# Reshaping a nanobody against a Pseudoroseomonas monooxygenase

The starting design is a nanobody that rests its CDR1 and CDR3 loops against an antibiotic biosynthesis monooxygenase from Pseudoroseomonas. Every structure and binding outcome here comes from computation, not measurement.

Target sequence: MLHVIAEFTARPGQEEALRQALEEVLAPTRAEDGCHEYTLLGDAARPGHLILRETWRDDAALDAHFGQPHMKRLIARFDALLAAPPAIHRLRELG

Starting nanobody: QVQLQESGGGLVQAGGSLRLSCAASGTRFLFNAMGWYRQAPGKERELVASIFNNGSTNYADSVKGRFTISRDNAKNTVYLQMNSLKPEDTAVYYCAVGFAFGSFRPENALYWGQGTQVTVSS

Computed backbone of the complex, before any changes:
Amino acid sequence: MLHVIAEFTARPGQEEALRQALEEVLAPTRAEDGCHEYTLLGDAARPGHLILRETWRDDAALDAHFGQPHMKRLIARFDALLAAPPAIHRLRELG
Amino acid sequence: QVQLQESGGGLVQAGGSLRLSCAASGTRFLFNAMGWYRQAPGKERELVASIFNNGSTNYADSVKGRFTISRDNAKNTVYLQMNSLKPEDTAVYYCAVGFAFGSFRPENALYWGQGTQVTVSS
């Protein structure tokens, strides 16, 4: 199992647009082969800081995910929506 | 708009060398996967080499030991050093960028260059 934490920080004024853009990919991503969890979380202390908590079968499933049309459309919007590059952490379970 | 600008193609004799460059502009973000693909007439586009942010690389078997991929993240640029060129290397070479963590396939490419012709004469 591959665990992923992806962090997104919205440009000022783009907080709701970023939330909506990430929400749009939830259902199609959850339907992908090898997606075990794909959950959008909001940072309670920072409204424009959003996190995806993800679990994937392996690196191949995650790579296939980045090739999906819904992801290509999302990534194309990052320059307009994000204050900084997404922070993507690929993690292994230790406990 | 993201734009990829390729350079360095041309005509070269077998055994010669060329260096391809591809600079990405129009984005504030660095792509974690960059690569070179090629397409000869009547053939499918194939991976030549890819490189990731962490420095790991992949090469097609037909170019291993002859081609070297590298990247300059400060310039958002990927390079392909092509040595010991053979007529079989003749193709249009395309730069591609995107996100991948295992292997960089055409389906993962977010943006493609227009291509640069490499012609290797005998």

Numbering runs sequentially along each chain, without an antibody scheme. In CDR1, Arg28 forms a salt bridge with target Asp79, and Phe29 covers a patch made of target Phe78, Asp79, Leu82, Ala84 and Pro85. In CDR3, Phe99, Phe101 and Leu110 lie against the target's helical surface, while the loop's backbone hydrogen-bonds to target Asp63 and Lys72.

Replacements are always in the nanobody. Each round is compared with the baseline, the best design so far.

## Round 1

Problem: What do F29S, F104M and A109V do together?

Solution: Predicted binding is greatly reduced. Ser29 trades the ring's packing for a backbone hydrogen bond to target Asp79, and Arg28 loses its salt bridge. Met104 stays off the target, and Val109 only grazes target Lys72. The lost packing is a plausible cause, but is not isolated.

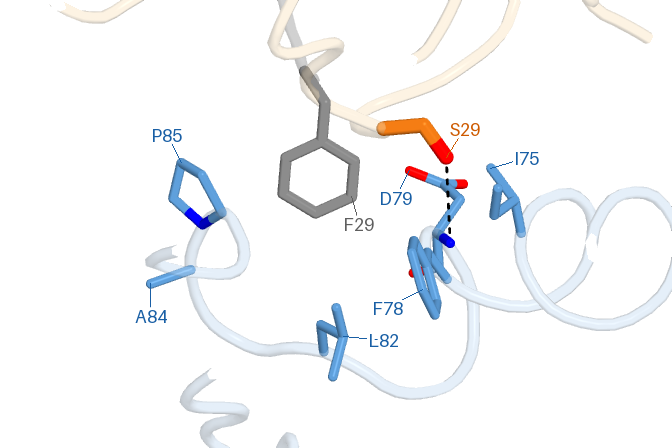
F29S near target Phe78, Leu82 and Pro85, with the old side chain gray, the new one orange and target residues blue. The close-ups each come from a single predicted structure, whose polar contacts are dashed; some don't hold up in repeat predictions, and the text doesn't count them.

## Round 2

Problem: How does F29Y fare alone?

Solution: The variant is predicted to bind more weakly. Tyr29 keeps the packing and adds hydrogen bonds to the backbone of target Phe78 and Leu82, but Arg28 loses its salt bridge. Accommodating the hydroxyl may cost its neighbor more than the new bonds repay.

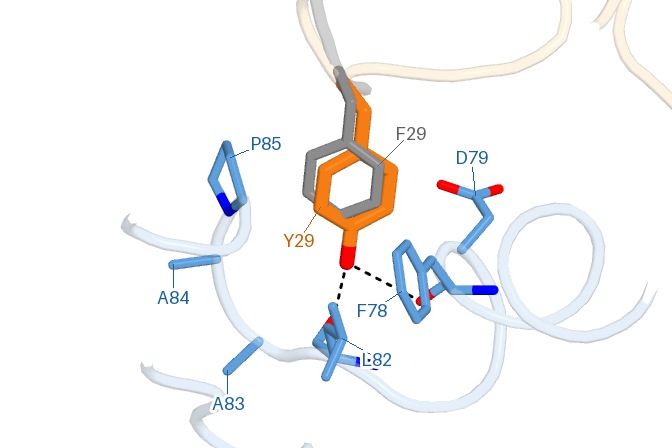
F29Y beside target Phe78, Asp79 and Leu82.

## Round 3

Problem: What if F29Y comes with F99L and S103N?

Solution: Predicted binding falls sharply. The complex cannot be modelled reliably, so the new contacts are unknown. Leucine offers less surface than Phe99, which lies against target Phe66 and Ile75, but the three effects cannot be separated.

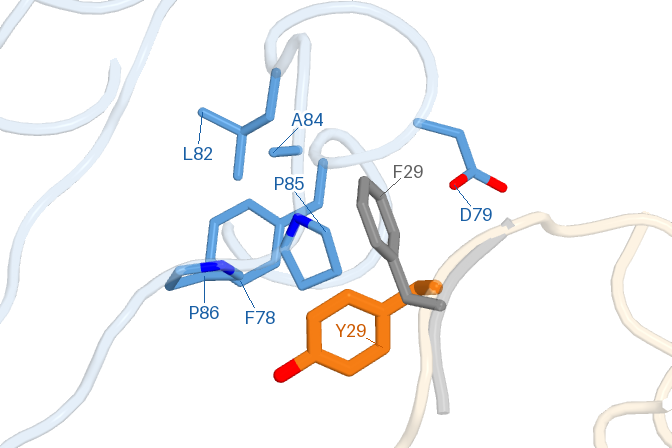
F29Y with target Phe78, Leu82 and Pro86.

## Round 4

Problem: What follows from R28Q?

Solution: Weaker binding is predicted. Gln28 replaces a like-charge encounter with target Arg11 by a hydrogen bond, but gives up the salt bridge to target Asp79 and side-chain bonds to the nearby backbone. Arginine's attractions apparently outweigh its repulsion.

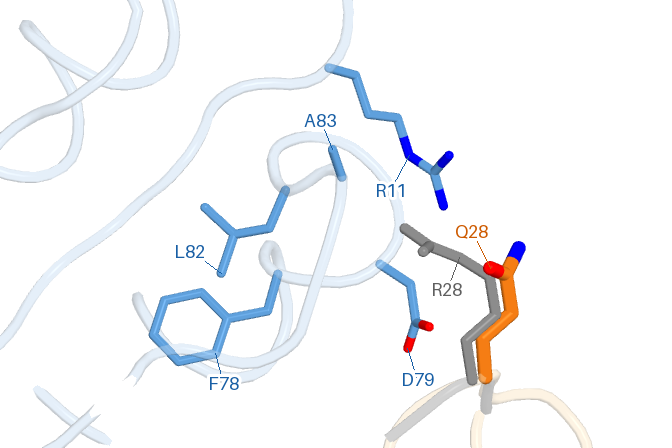
R28Q near target Arg11 and Asp79.

## Round 5

Problem: How do A100S, A109V and L110D affect the complex?

Solution: This design is predicted to bind much more weakly. Asp110 forms a salt bridge with target Lys72 but loses leucine's packing there and on target Ile75. Ser100 meets target Phe66 as Phe99 leaves it, Val109 keeps its backbone bond, and Arg28's salt bridge disappears. An exposed charge pair may be poor compensation for nonpolar contact.

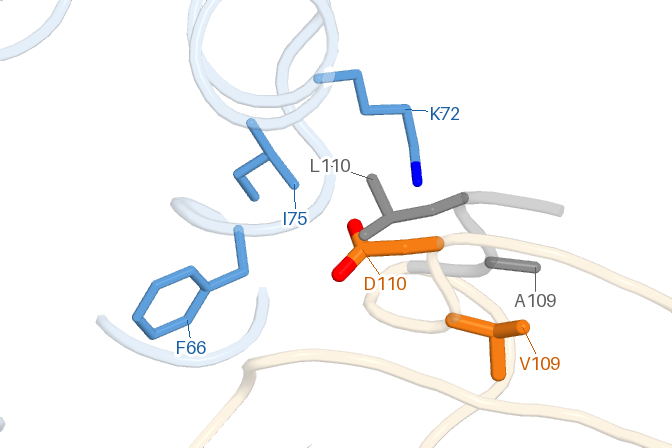
L110D and A109V near target Lys72 and Ile75.

## Round 6

Problem: What is the effect of F101R?

Solution: Predicted binding drops steeply. No dependable pose emerges. Phe101 nestles against target Leu62, Phe66, Ile88 and Arg90, so arginine would probably put a charge among nonpolar groups and beside another positive charge.

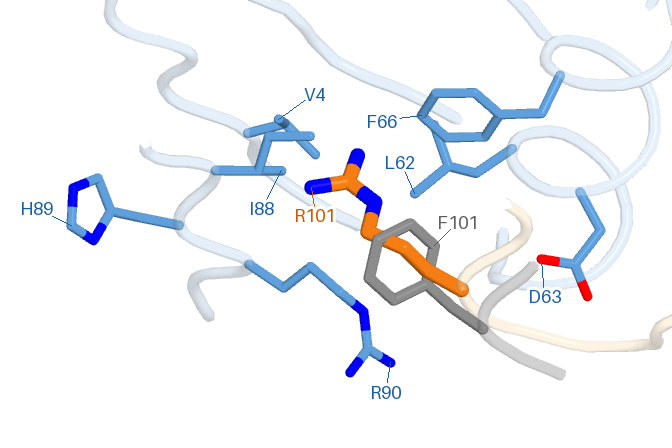
F101R laid onto the earlier pose, near target Phe66, Ile88 and Arg90.

## Round 7

Problem: And F29S with F101E?

Solution: Binding is predicted to be far weaker. The nanobody's placement is again uncertain. Glutamate could in principle pair with target Arg90, but this variant removes an aromatic contact from each loop.

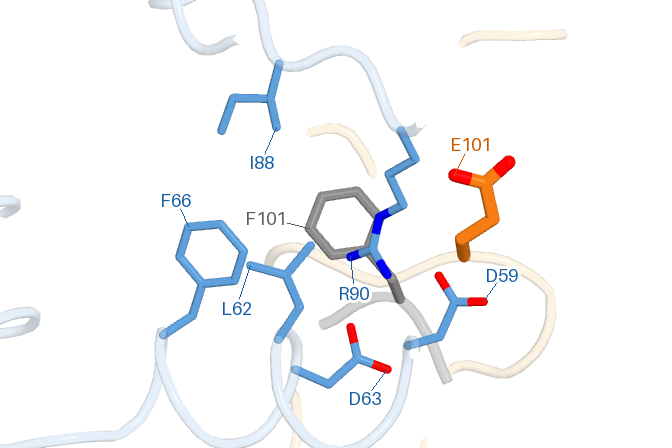
F101E with target Asp63, Phe66 and Arg90.

## Round 8

Problem: What does G102A do?

Solution: The nanobody is predicted to bind more tightly, and this becomes the baseline. Ala102 makes the same backbone bond to target Asp63 as glycine, so contacts do not explain the gain. Alanine's narrower range of backbone angles may steady CDR3.

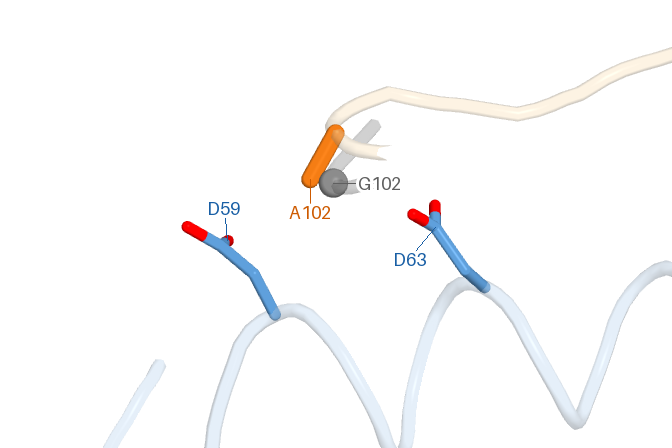
G102A near target Asp59 and Asp63.

## Round 9

Problem: How do N32Y, N58K and L110D perform?

Solution: Predicted binding is much reduced. There is no trustworthy pose to inspect. Neither Asn32 nor Asn58 holds the target steadily in the baseline, which casts suspicion on losing Leu110, as in round 5.

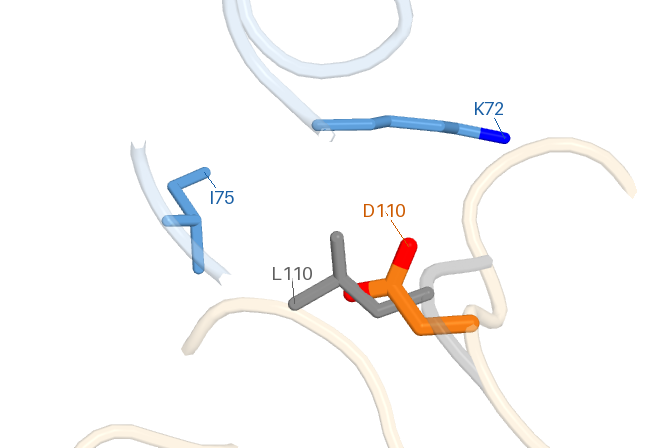
L110D beside target Lys72 and Ile75.

## Round 10

Problem: What about N32Y by itself?

Solution: Predicted binding is essentially unchanged, and the baseline stays. Like asparagine, Tyr32 makes no lasting contact. Phe31 reaches target Pro85 and Phe99 reaches target Phe78 and Pro86, while Phe101 loses several contacts, perhaps an even trade.

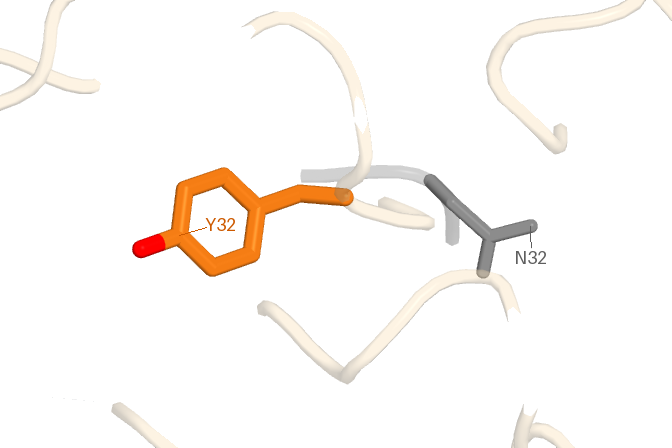
N32Y, with the old binder laid onto the new pose and no target residue close enough to draw.

## Round 11

Problem: How does F101H compare?

Solution: It is predicted to bind more weakly. His101 keeps the backbone bond to target Asp63 and touches target Arg90, but leaves target Leu62, Phe66 and Ile88. A smaller, more polar ring seems less suited to this nonpolar surface.

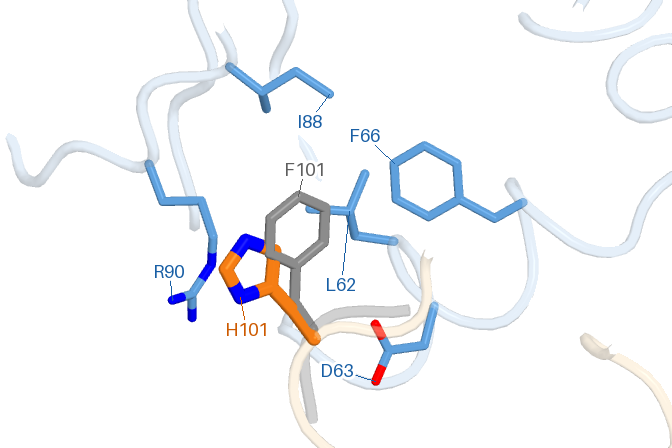
F101H with target Leu62, Phe66, Ile88 and Arg90.

## Round 12

Problem: What comes of F29W, F101L and L110M?

Solution: A large loss of binding is predicted. Trp29 keeps the patch covered and hydrogen-bonds to target Asp79, and Met110 preserves leucine's contacts. However, Leu101 misses target Ile88, and Arg28 loses its salt bridge. Staying hydrophobic is apparently not enough.

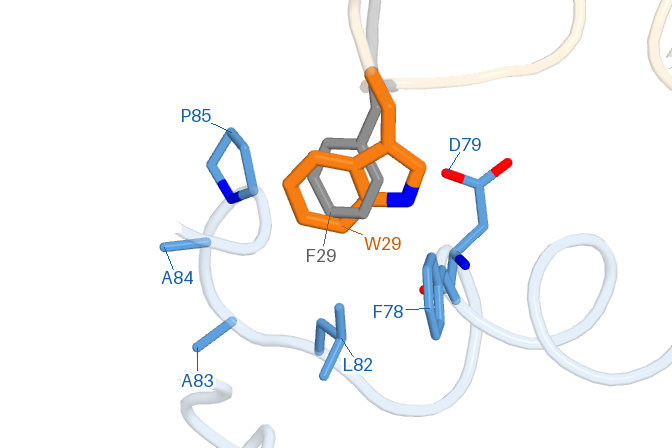
F29W beside target Phe78, Asp79 and Pro85.

## Round 13

Problem: What happens with F29I?

Solution: Predicted binding is far weaker. The model settles on no reliable arrangement. Branched isoleucine may fail to reproduce the flat ring's fit over target Phe78 and Leu82.

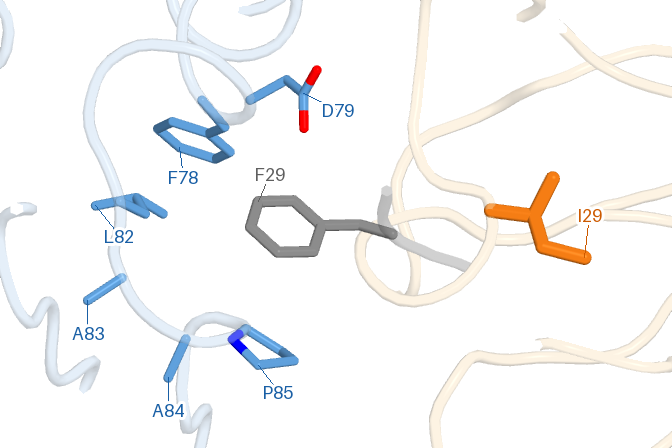
F29I with target Phe78, Leu82 and Pro85.

## Round 14

Problem: What do F29L, N32Y and G98V do in combination?

Solution: Predicted binding is improved, and all three enter the baseline. The pose shifts: Leu29 leaves the interface, and Phe31 takes over its patch. Tyr32 now packs against target Ile75 and hydrogen-bonds to the backbone of target Ile75 and Ala76. Val98 makes no stable contact, and Phe101 releases target Asp63 and Arg90. No single replacement earns the credit, but the patch seems able to take its ring from another position.

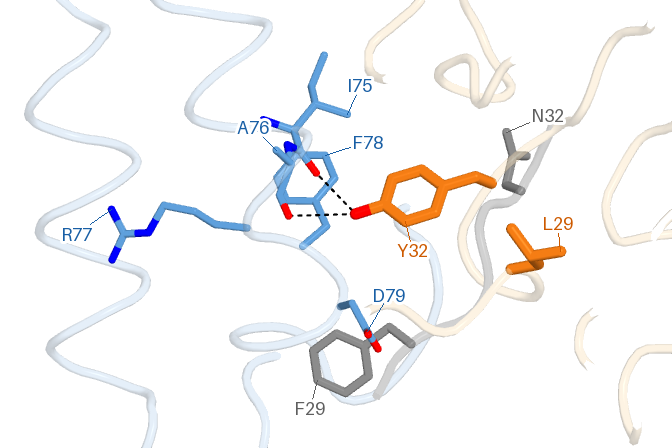
F29L and N32Y near target Ile75, Ala76 and Asp79, with the old binder laid onto the new pose.

## Round 15

Problem: What do F31Y and Y32N change?

Solution: Predicted binding stays about level, so neither is kept. Tyr31 retains target Phe78 and Asp79 but exchanges target Leu82, Ala84 and Pro85 for Pro86. Asn32 only brushes target Ile75. Tyr32's bonds may be dispensable, unless the two replacements offset each other.

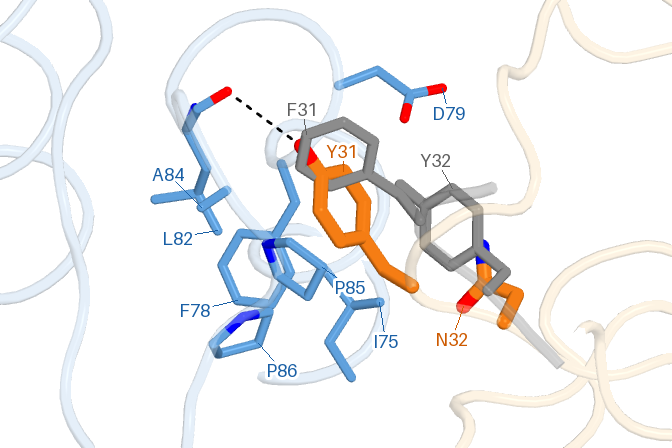
F31Y and Y32N with target Ile75, Phe78 and Pro86.

## Round 16

Problem: How does the design respond to F52R and A109V?

Solution: It is predicted to bind more tightly, and both are carried forward. The contacts offer no explanation. Position 52, in CDR2, remains off the target, Val109 keeps the backbone bond to target Lys72, and Tyr32 and Leu110 each lose a contact with target Ile75.

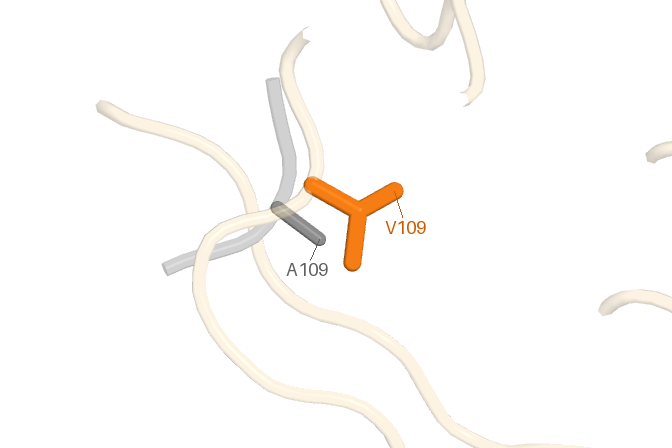
A109V, with no target residue close enough to draw.

## Round 17

Problem: What results from F31L, F101Y and S103L?

Solution: Predicted binding is reduced. Leu31 no longer reaches target Leu82 or Ala84, and Leu103 swaps serine's side-chain hydrogen bond to target Asp63 for packing. Tyr101 keeps its packing and adds bonds to the backbone of target Pro86 and Ile88. The losses may outweigh those additions.

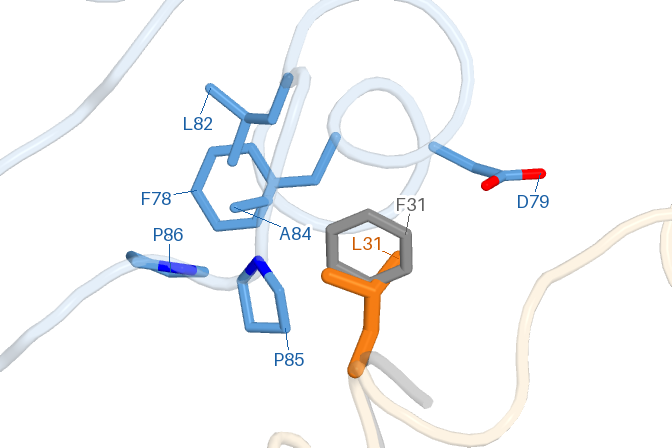
F31L with target Phe78, Leu82 and Ala84.

## Round 18

Problem: What is the effect of Y111F?

Solution: Predicted binding hardly moves, and the baseline stands. Either ring only skims target Ala76, so the hydroxyl probably contributes little.

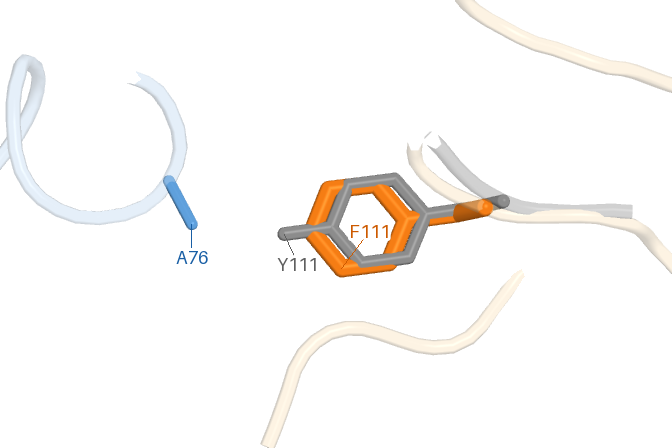
Y111F beside target Ala76.

## The resulting design

The best design comes from round 16 and carries F29L, N32Y, F52R, G98V, G102A and A109V. It is predicted to bind far more tightly than the start, with a confidently modelled interface.

Final sequence: QVQLQESGGGLVQAGGSLRLSCAASGTRLLFYAMGWYRQAPGKERELVASIRNNGSTNYADSVKGRFTISRDNAKNTVYLQMNSLKPEDTAVYYCAVVFAFASFRPENVLYWGQGTQVTVSS

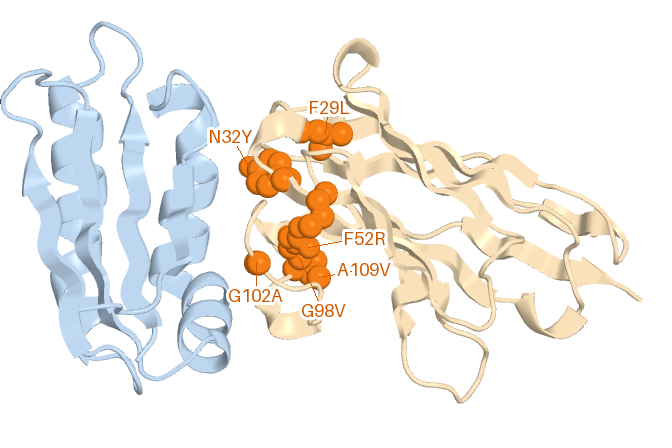
The final complex, with the target pale blue, the binder pale orange and changed side chains as orange spheres.

## What this target wants

The predictions favor phenylalanine over the target's Phe78, Leu82 and Pro85 patch, supplied first by binder position 29 and later by 31. Beside it, they favor Arg28 paired with target Asp79.

In CDR3, they favor large nonpolar rings at 99 and 101 against target Phe66 and Ile88, alanine over glycine at 102, and leucine at 110 against target Lys72. The final model surrounds target Asp63 with polar partners, Ser103, Arg105 and Asn108, while backbone groups at 107 and 109 hold target Lys72.

The predictions disfavor charged or small polar side chains at the packing sites, and replacements that disturb Arg28's salt bridge. An extra hydrogen bond or charge pair is no assurance of tighter predicted binding when existing contacts are given up for it.